User: The target is a DUF3297 family protein from Comamonas: MTQPTERPALPDHLSIDPRSPHFVAAVFEHDVGIRFNGQERQDVEEYCVSEGWVKVPAGKTLDRKGRPLLMKLKGTVEAYYR

The starting binder is a nanobody: QVQLQESGGGLVQPGGSLRLSCAASGFTFLVRYMRWYRQAPGEEREFVAFIYVSGDTENYADSVKGRFTISRDNGKNTLYLQMNSLKPEDTAVYFCVALYSITRPSWGQGTQVTVSS

Predicted starting complex, target first:
Amino acid sequence: MTQPTERPALPDHLSIDPRSPHFVAAVFEHDVGIRFNGQERQDVEEYCVSEGWVKVPAGKTLDRKGRPLLMKLKGTVEAYYR
Amino acid sequence: QVQLQESGGGLVQPGGSLRLSCAASGFTFLVRYMRWYRQAPGEEREFVAFIYVSGDTENYADSVKGRFTISRDNGKNTLYLQMNSLKPEDTAVYFCVALYSITRPSWGQGTQVTVSS
């Protein structure tokens, strides 16, 4: 009898980039939400709750691999599963 | 915005195979991950597989591991799910999902897969 897969605890530091040491594949089996300074953001590429920052696209131009230039915004970060 | 269209579903006998396709259009270079999910009647949505669009990293739900293969065609904006050794419990609507970021999915309309004798 197959049991449902449990959601992992959301890590303190998470990156969407699989080459990052902060990539956790199991988290991306689920939908993740991010609040920054109390407001939802839909453009977060990387976050760290304890250090209090997110990385988001710095503009609309992407490189050929679909990666935007990122900027770090410091503030209050909350990560949760939707 | 990315638009997703699944195809390749149908009726198949147990032990059979199907290959699902998901054609992506629009601003496809924004996409970082693509995923397959499925939903059986009366059930919650279940994760099936994901792949990073560069093609290097993939992962599968335990229930399909070894039977399903997620892949992406070089130079095309198309995601595939090769489904082998199909079982009645694989019956579901299969959805393609594209992610731009950690939080921002785009969903397809779904394609029905029915496995029955």

Where does it sit?

Reply: The target's site includes strand residues Val32 to Ile34 and Glu45 to Tyr47, helical Phe28 and Glu29, and loops around Pro18 and Gln42. Numbering is sequential along each chain, not an antibody scheme. All structures and binding effects here are computed, so they are plausible estimates rather than measurements.

User: What is the net effect of giving the binder isoleucine in place of Tyr33 and glycine in place of Asp56?

Reply: A predicted gain in binding, making this the incumbent, the design later rounds build on. In CDR1, Ile33 keeps tyrosine's hydrophobic contact with target Phe23 and Phe28 but loses Ile16, including a backbone hydrogen bond. Position 56 in CDR2 has no lasting contact either way. Neither change can be credited alone.

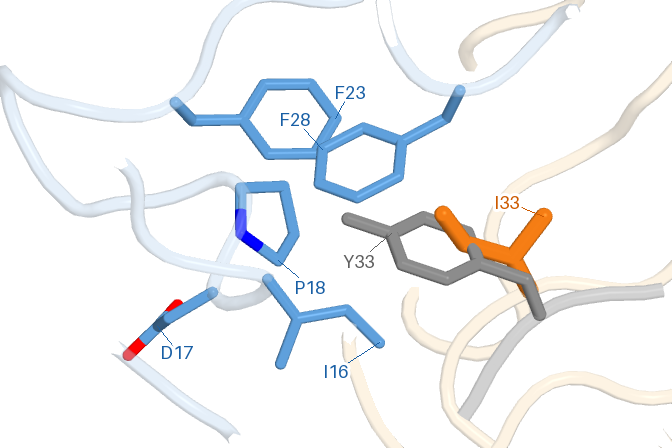
Isoleucine (orange) in place of Tyr33 (gray), with target Ile16, Phe23 and Phe28 in blue. In every panel, a dashed line is a polar contact in that particular model; the text counts only contacts that most of the models share.

User: Would a variant with tyrosine in place of Ile33 and isoleucine in place of Tyr52 bind better or worse?

Reply: Worse than the incumbent, by prediction. Binder Ile33 rests on target Phe23 and Phe28, and CDR2's Tyr52 on target Pro18 and Phe23. The variant cannot be placed reliably, leaving the cause unclear.

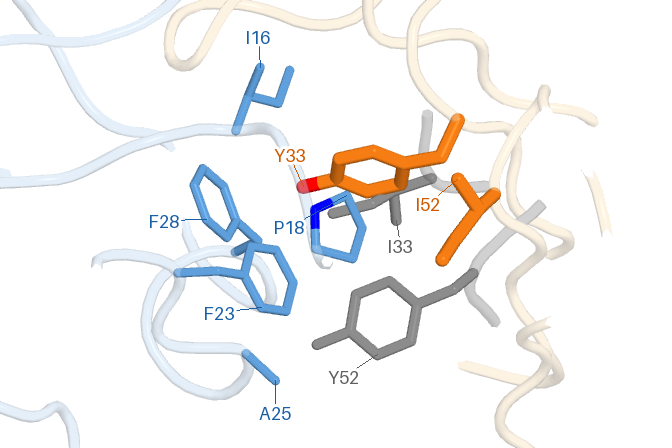
Tyrosine in place of Ile33 and isoleucine in place of Tyr52, with target Pro18, Phe23 and Phe28.

User: Does it bind better with isoleucine in place of Ser54?

Reply: No, predicted binding is about the same, so serine stays. This CDR2 position goes from grazing target Pro18 to lying against Lys65, with small contact shifts elsewhere.

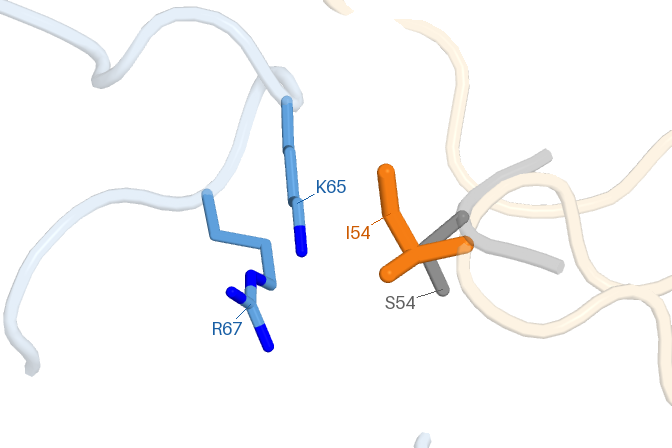
Isoleucine in place of Ser54, the old binder overlaid on the new pose, with target Lys65 and Arg67.

User: How does the interaction respond to serine in place of Arg32, tyrosine in place of both Arg35 and Phe50, and phenylalanine in place of Ser101?

Reply: It is predicted to weaken. The arginines' salt bridges to target Glu45 and Asp31 disappear, as does the hydrogen bond from Ser101 to the target's Gln42 backbone. The binder shifts, and its new rings find packing that apparently cannot repay those polar links.

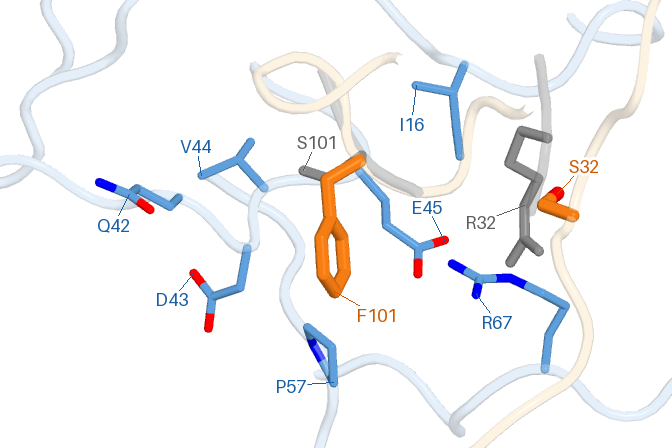
Phenylalanine in place of Ser101 and serine in place of Arg32, with target Gln42, Glu45 and Arg67.

User: Would binding suffer with leucine in place of Gly55?

Reply: No, it is expected to hold steady. Leucine reaches from CDR2 to target Pro18, where glycine has no stable contact, but that brings no clear benefit and the incumbent stands.

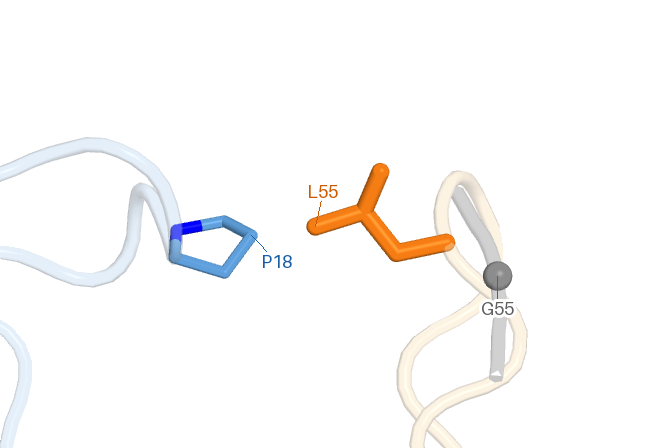
Leucine in place of Gly55, with target Pro18.

User: Does leucine in place of Thr103 make the association less stable?

Reply: Yes, less stable as modelled, with no trustworthy pose. In CDR3, Thr103 sits against target Gly33 and Ile34 and hydrogen-bonds to the backbone of Arg41 and Gln42. Leucine has no hydroxyl for such bonds, which may explain the loss.

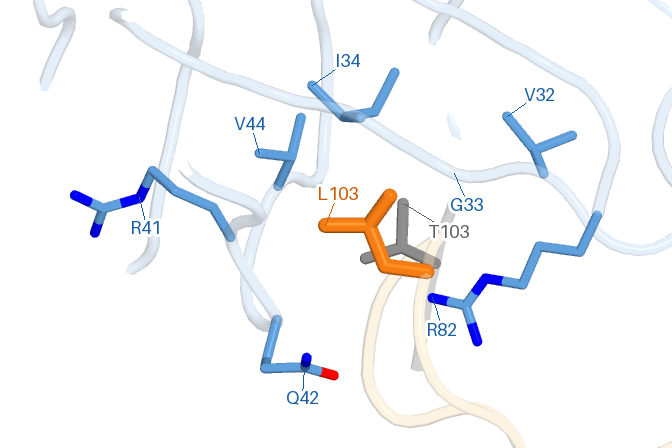
Leucine in place of Thr103, with target Gly33, Ile34, Arg41 and Gln42.

User: What is the net effect of arginine in place of Ser101?

Reply: A predicted loss. This CDR3 serine bonds to the target's Gln42 backbone and touches Asp43. Arginine may be too long here, though its pose is too uncertain to tell.

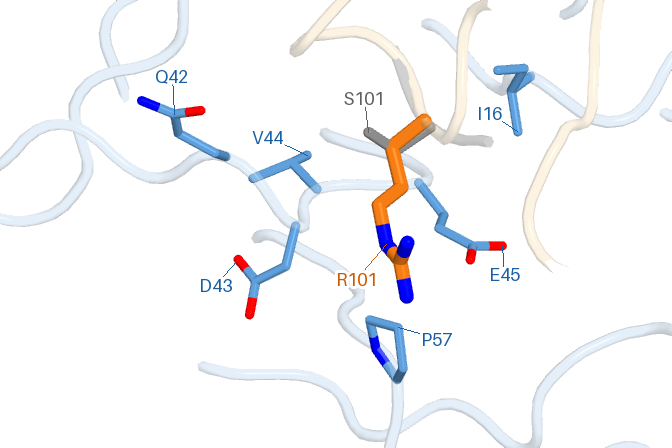
Arginine in place of Ser101, with target Gln42, Asp43 and Glu45.

User: Is it worth ordering isoleucine in place of Leu30, histidine in place of Tyr52, arginine in place of Ser101 and phenylalanine in place of Ile102?

Reply: No, predicted binding drops, and no dependable pose emerges. Binder Ile102 normally nestles among target Leu14, Phe28, Val44 and Tyr47, where a ring may fit poorly. However, the arginine is already unfavorable alone, so the other changes cannot be judged.

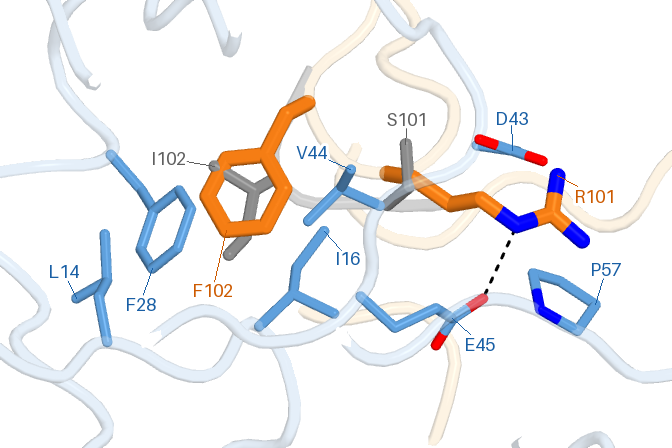
Phenylalanine in place of Ile102 and arginine in place of Ser101, with target Leu14, Phe28 and Asp43.

User: Does it bind better with tryptophan in place of Thr103?

Reply: No, worse in the prediction. The ring spreads over target Val32, Gly33, Gln42 and Arg82, but threonine's hydrogen bonds to the backbone vanish. Those bonds seem to matter more than added bulk.

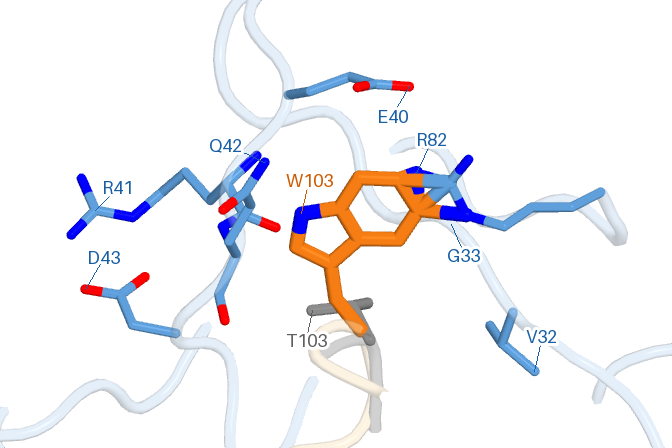
Tryptophan in place of Thr103, with target Val32, Gly33, Gln42 and Arg82.

User: How is the interaction altered by lysine in place of Arg32, leucine in place of Gly55, and serine in place of both Thr103 and Arg104?

Reply: It is predicted to strengthen, and all four changes enter the incumbent. Lys32 preserves the salt bridge to target Glu45, and Leu55 reaches target Pro18 and Arg19. Ser103 keeps the bond to the target's Arg41 backbone, while Ser104 takes over the one to Gln42. This round does not isolate any one contribution.

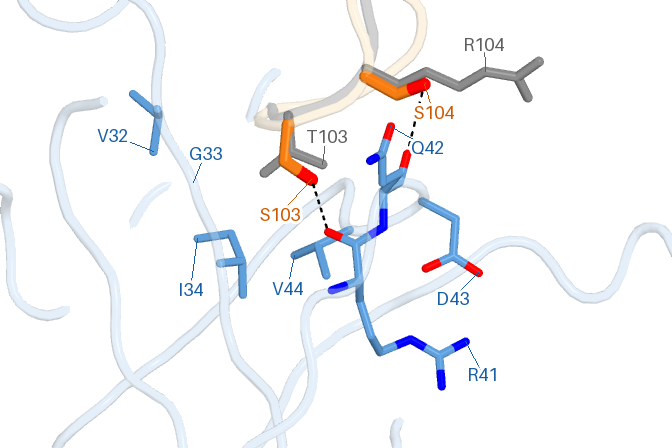
Serine in place of both Thr103 and Arg104, with target Gly33, Arg41 and Gln42.

User: Would binding suffer now with isoleucine in place of Ser54?

Reply: No, computed binding holds level, and serine stays. It only brushes target Pro18 and Arg19, and isoleucine finds no steady partner, so little seems at stake.

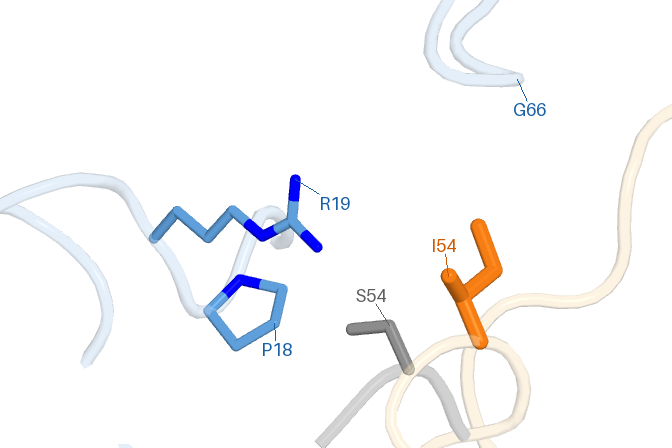
Isoleucine in place of Ser54, with target Pro18 and Arg19.

User: Does aspartate in place of Ser103 destabilize the association?

Reply: No, it is predicted to become more stable, and the change is kept. Serine's bond to the target's Arg41 backbone gives way to bonds with the backbone of Asp43 and Val44, plus packing on Gln42 and Val44. A short carboxylate accepts hydrogen bonds well from backbone amides, which probably suits this loop.

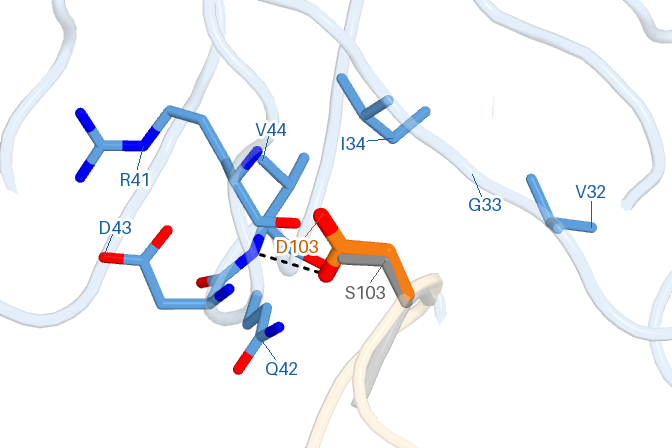
Aspartate in place of Ser103, with target Arg41, Gln42, Asp43 and Val44.

User: What is the net effect of threonine in place of Leu99?

Reply: A large predicted loss. In CDR3, leucine only skims target Phe28, and threonine target Ile16. Yet binder Arg35 loses its links to target His30 and Asp31, and binder Phe50 leaves target Phe28. Leucine may therefore support neighboring side chains.

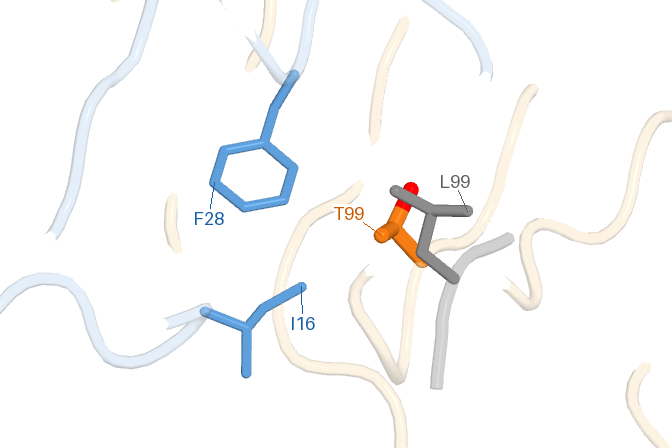
Threonine in place of Leu99, with target Ile16 and Phe28.

User: If I order tyrosine in place of Phe50 with methionine in place of Ile102, should I expect better or worse binding?

Reply: Worse, the prediction says. In CDR2, Tyr50 trades packing on target Ala25 for a hydrogen bond to its backbone. Met102 retains the backbone bond to target Val44 and reaches Ser15, but loses Val32 and Glu46. Branched isoleucine may fit better, although either change could be responsible.

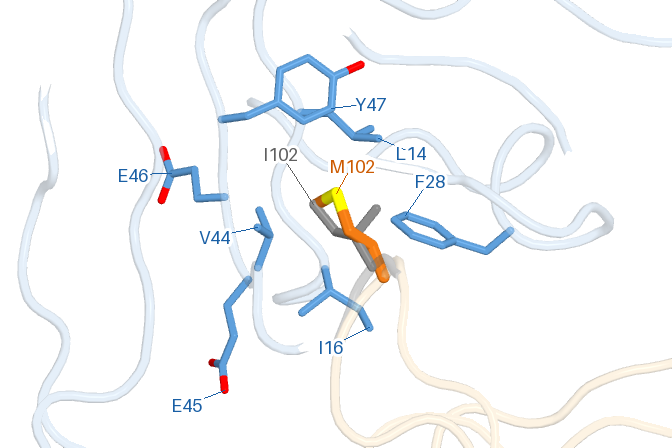
Methionine in place of Ile102, with target Leu14, Phe28, Val44 and Tyr47.

User: Does it bind better with tryptophan in place of Ile102?

Reply: No, it is predicted to be far worse. Isoleucine fills the largely hydrophobic hollow around target Leu14, Phe28 and Val44. Tryptophan is probably too large, though there is no reliable pose to confirm that.

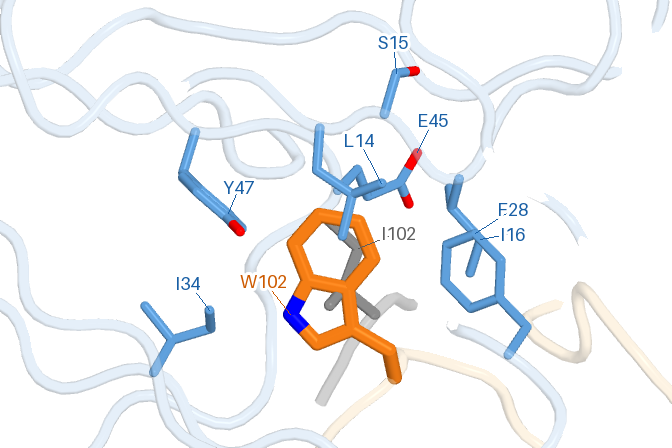
Tryptophan in place of Ile102, with target Leu14, Phe28, Ile34 and Tyr47.

User: How does lysine in place of Asp103 alter the interaction?

Reply: The modelled interaction is greatly diminished. Aspartate's bonds to the target backbone are lost, and lysine's positive charge lands near target Arg82, presumably repelling it. Binder Ser104 also lets go of target Gln42.

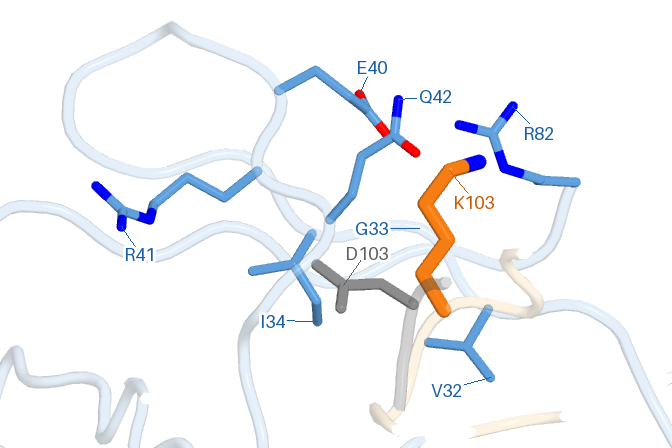
Lysine in place of Asp103, with target Gln42 and Arg82.

User: Would binding suffer with glutamate in place of Tyr52?

Reply: No, it is predicted to improve, giving a new incumbent. Glutamate still touches target Pro18 but gives up Phe23 and a hydrogen bond to the Ile16 backbone, while binder Asn59 loses its bond to target Glu29. These contacts do not explain the gain.

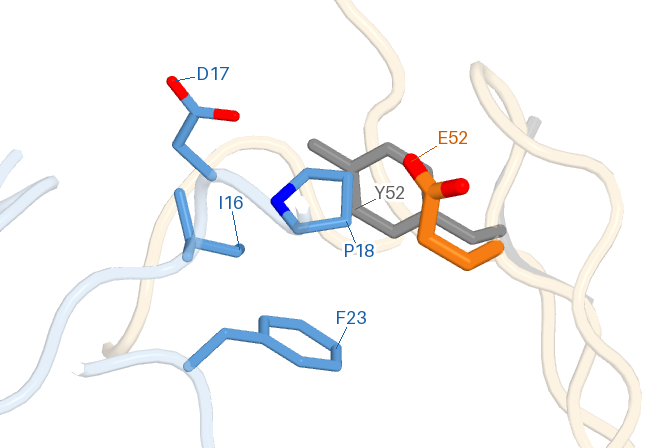
Glutamate in place of Tyr52, with target Ile16, Pro18 and Phe23.

User: Does serine in place of Pro105 make the association less stable?

Reply: No, computed stability rises, and serine is carried forward. Proline just grazes target Asp31, and serine has no persistent contact. Elsewhere, binder Asn59 regains target Glu29, binder Leu55 meets target Arg19, and binder Asp103 bonds to the target's Gln42 backbone. Removing proline's constraint may let CDR3 settle.

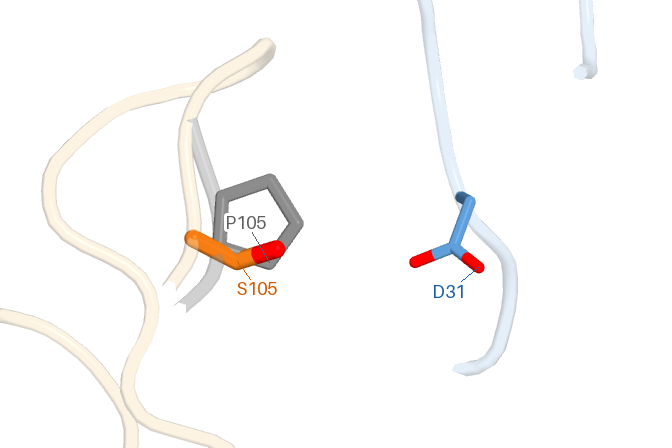
Serine in place of Pro105, with target Asp31.

User: What is the net effect of glutamate in place of Phe27?

Reply: Essentially none is predicted, so the incumbent stays. Neither side chain at this CDR1 position steadily engages the target, though binder Leu99 picks up contact with target Ile16.

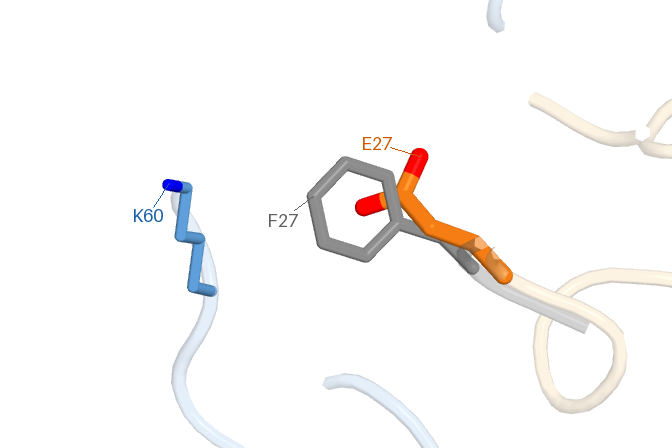
Glutamate in place of Phe27, with target Lys60.

User: Which design comes out best?

Reply: The incumbent with Ile33, Gly56, Lys32, Leu55, Ser104, Asp103, Glu52 and Ser105, which has a confidently modelled interface and is predicted to bind far better than the start: QVQLQESGGGLVQPGGSLRLSCAASGFTFLVKIMRWYRQAPGEEREFVAFIEVSLGTENYADSVKGRFTISRDNGKNTLYLQMNSLKPEDTAVYFCVALYSIDSSSWGQGTQVTVSS

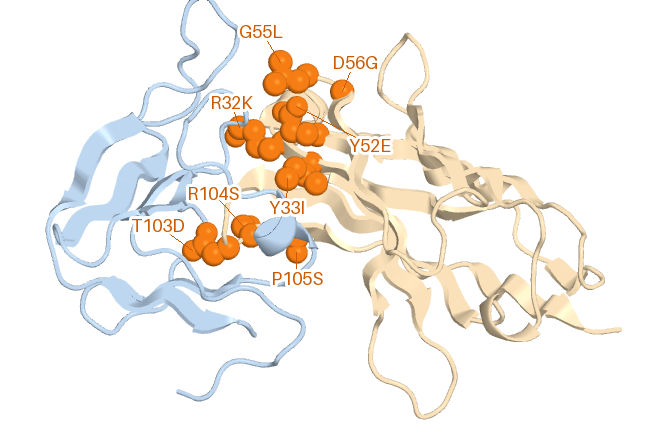
The final complex, target pale blue and binder pale orange, with side chains that differ from the start as orange spheres.

User: What does this target want from a binder?

Reply: The predictions favor a CDR3 with isoleucine at 102, filling the hydrophobic hollow and pairing backbones with target Val44. Around it they favor short polar residues along the target's Gln42 to Val44 loop: aspartate at 103, with serines at 101 and 104.

The favored design also keeps positive side chains at 32 and 35 for target Glu45 and Asp31, hydrophobic ones at 33 and 50 for target Phe28, and Tyr37, Phe47 and Asn59 around target Glu29. Glutamate at 52 and serine at 105 help for less evident reasons.

The predictions disfavor tryptophan at 102, arginine at 101, bulky or positive side chains at 103, and threonine at 99, where leucine appears to matter despite making little direct contact.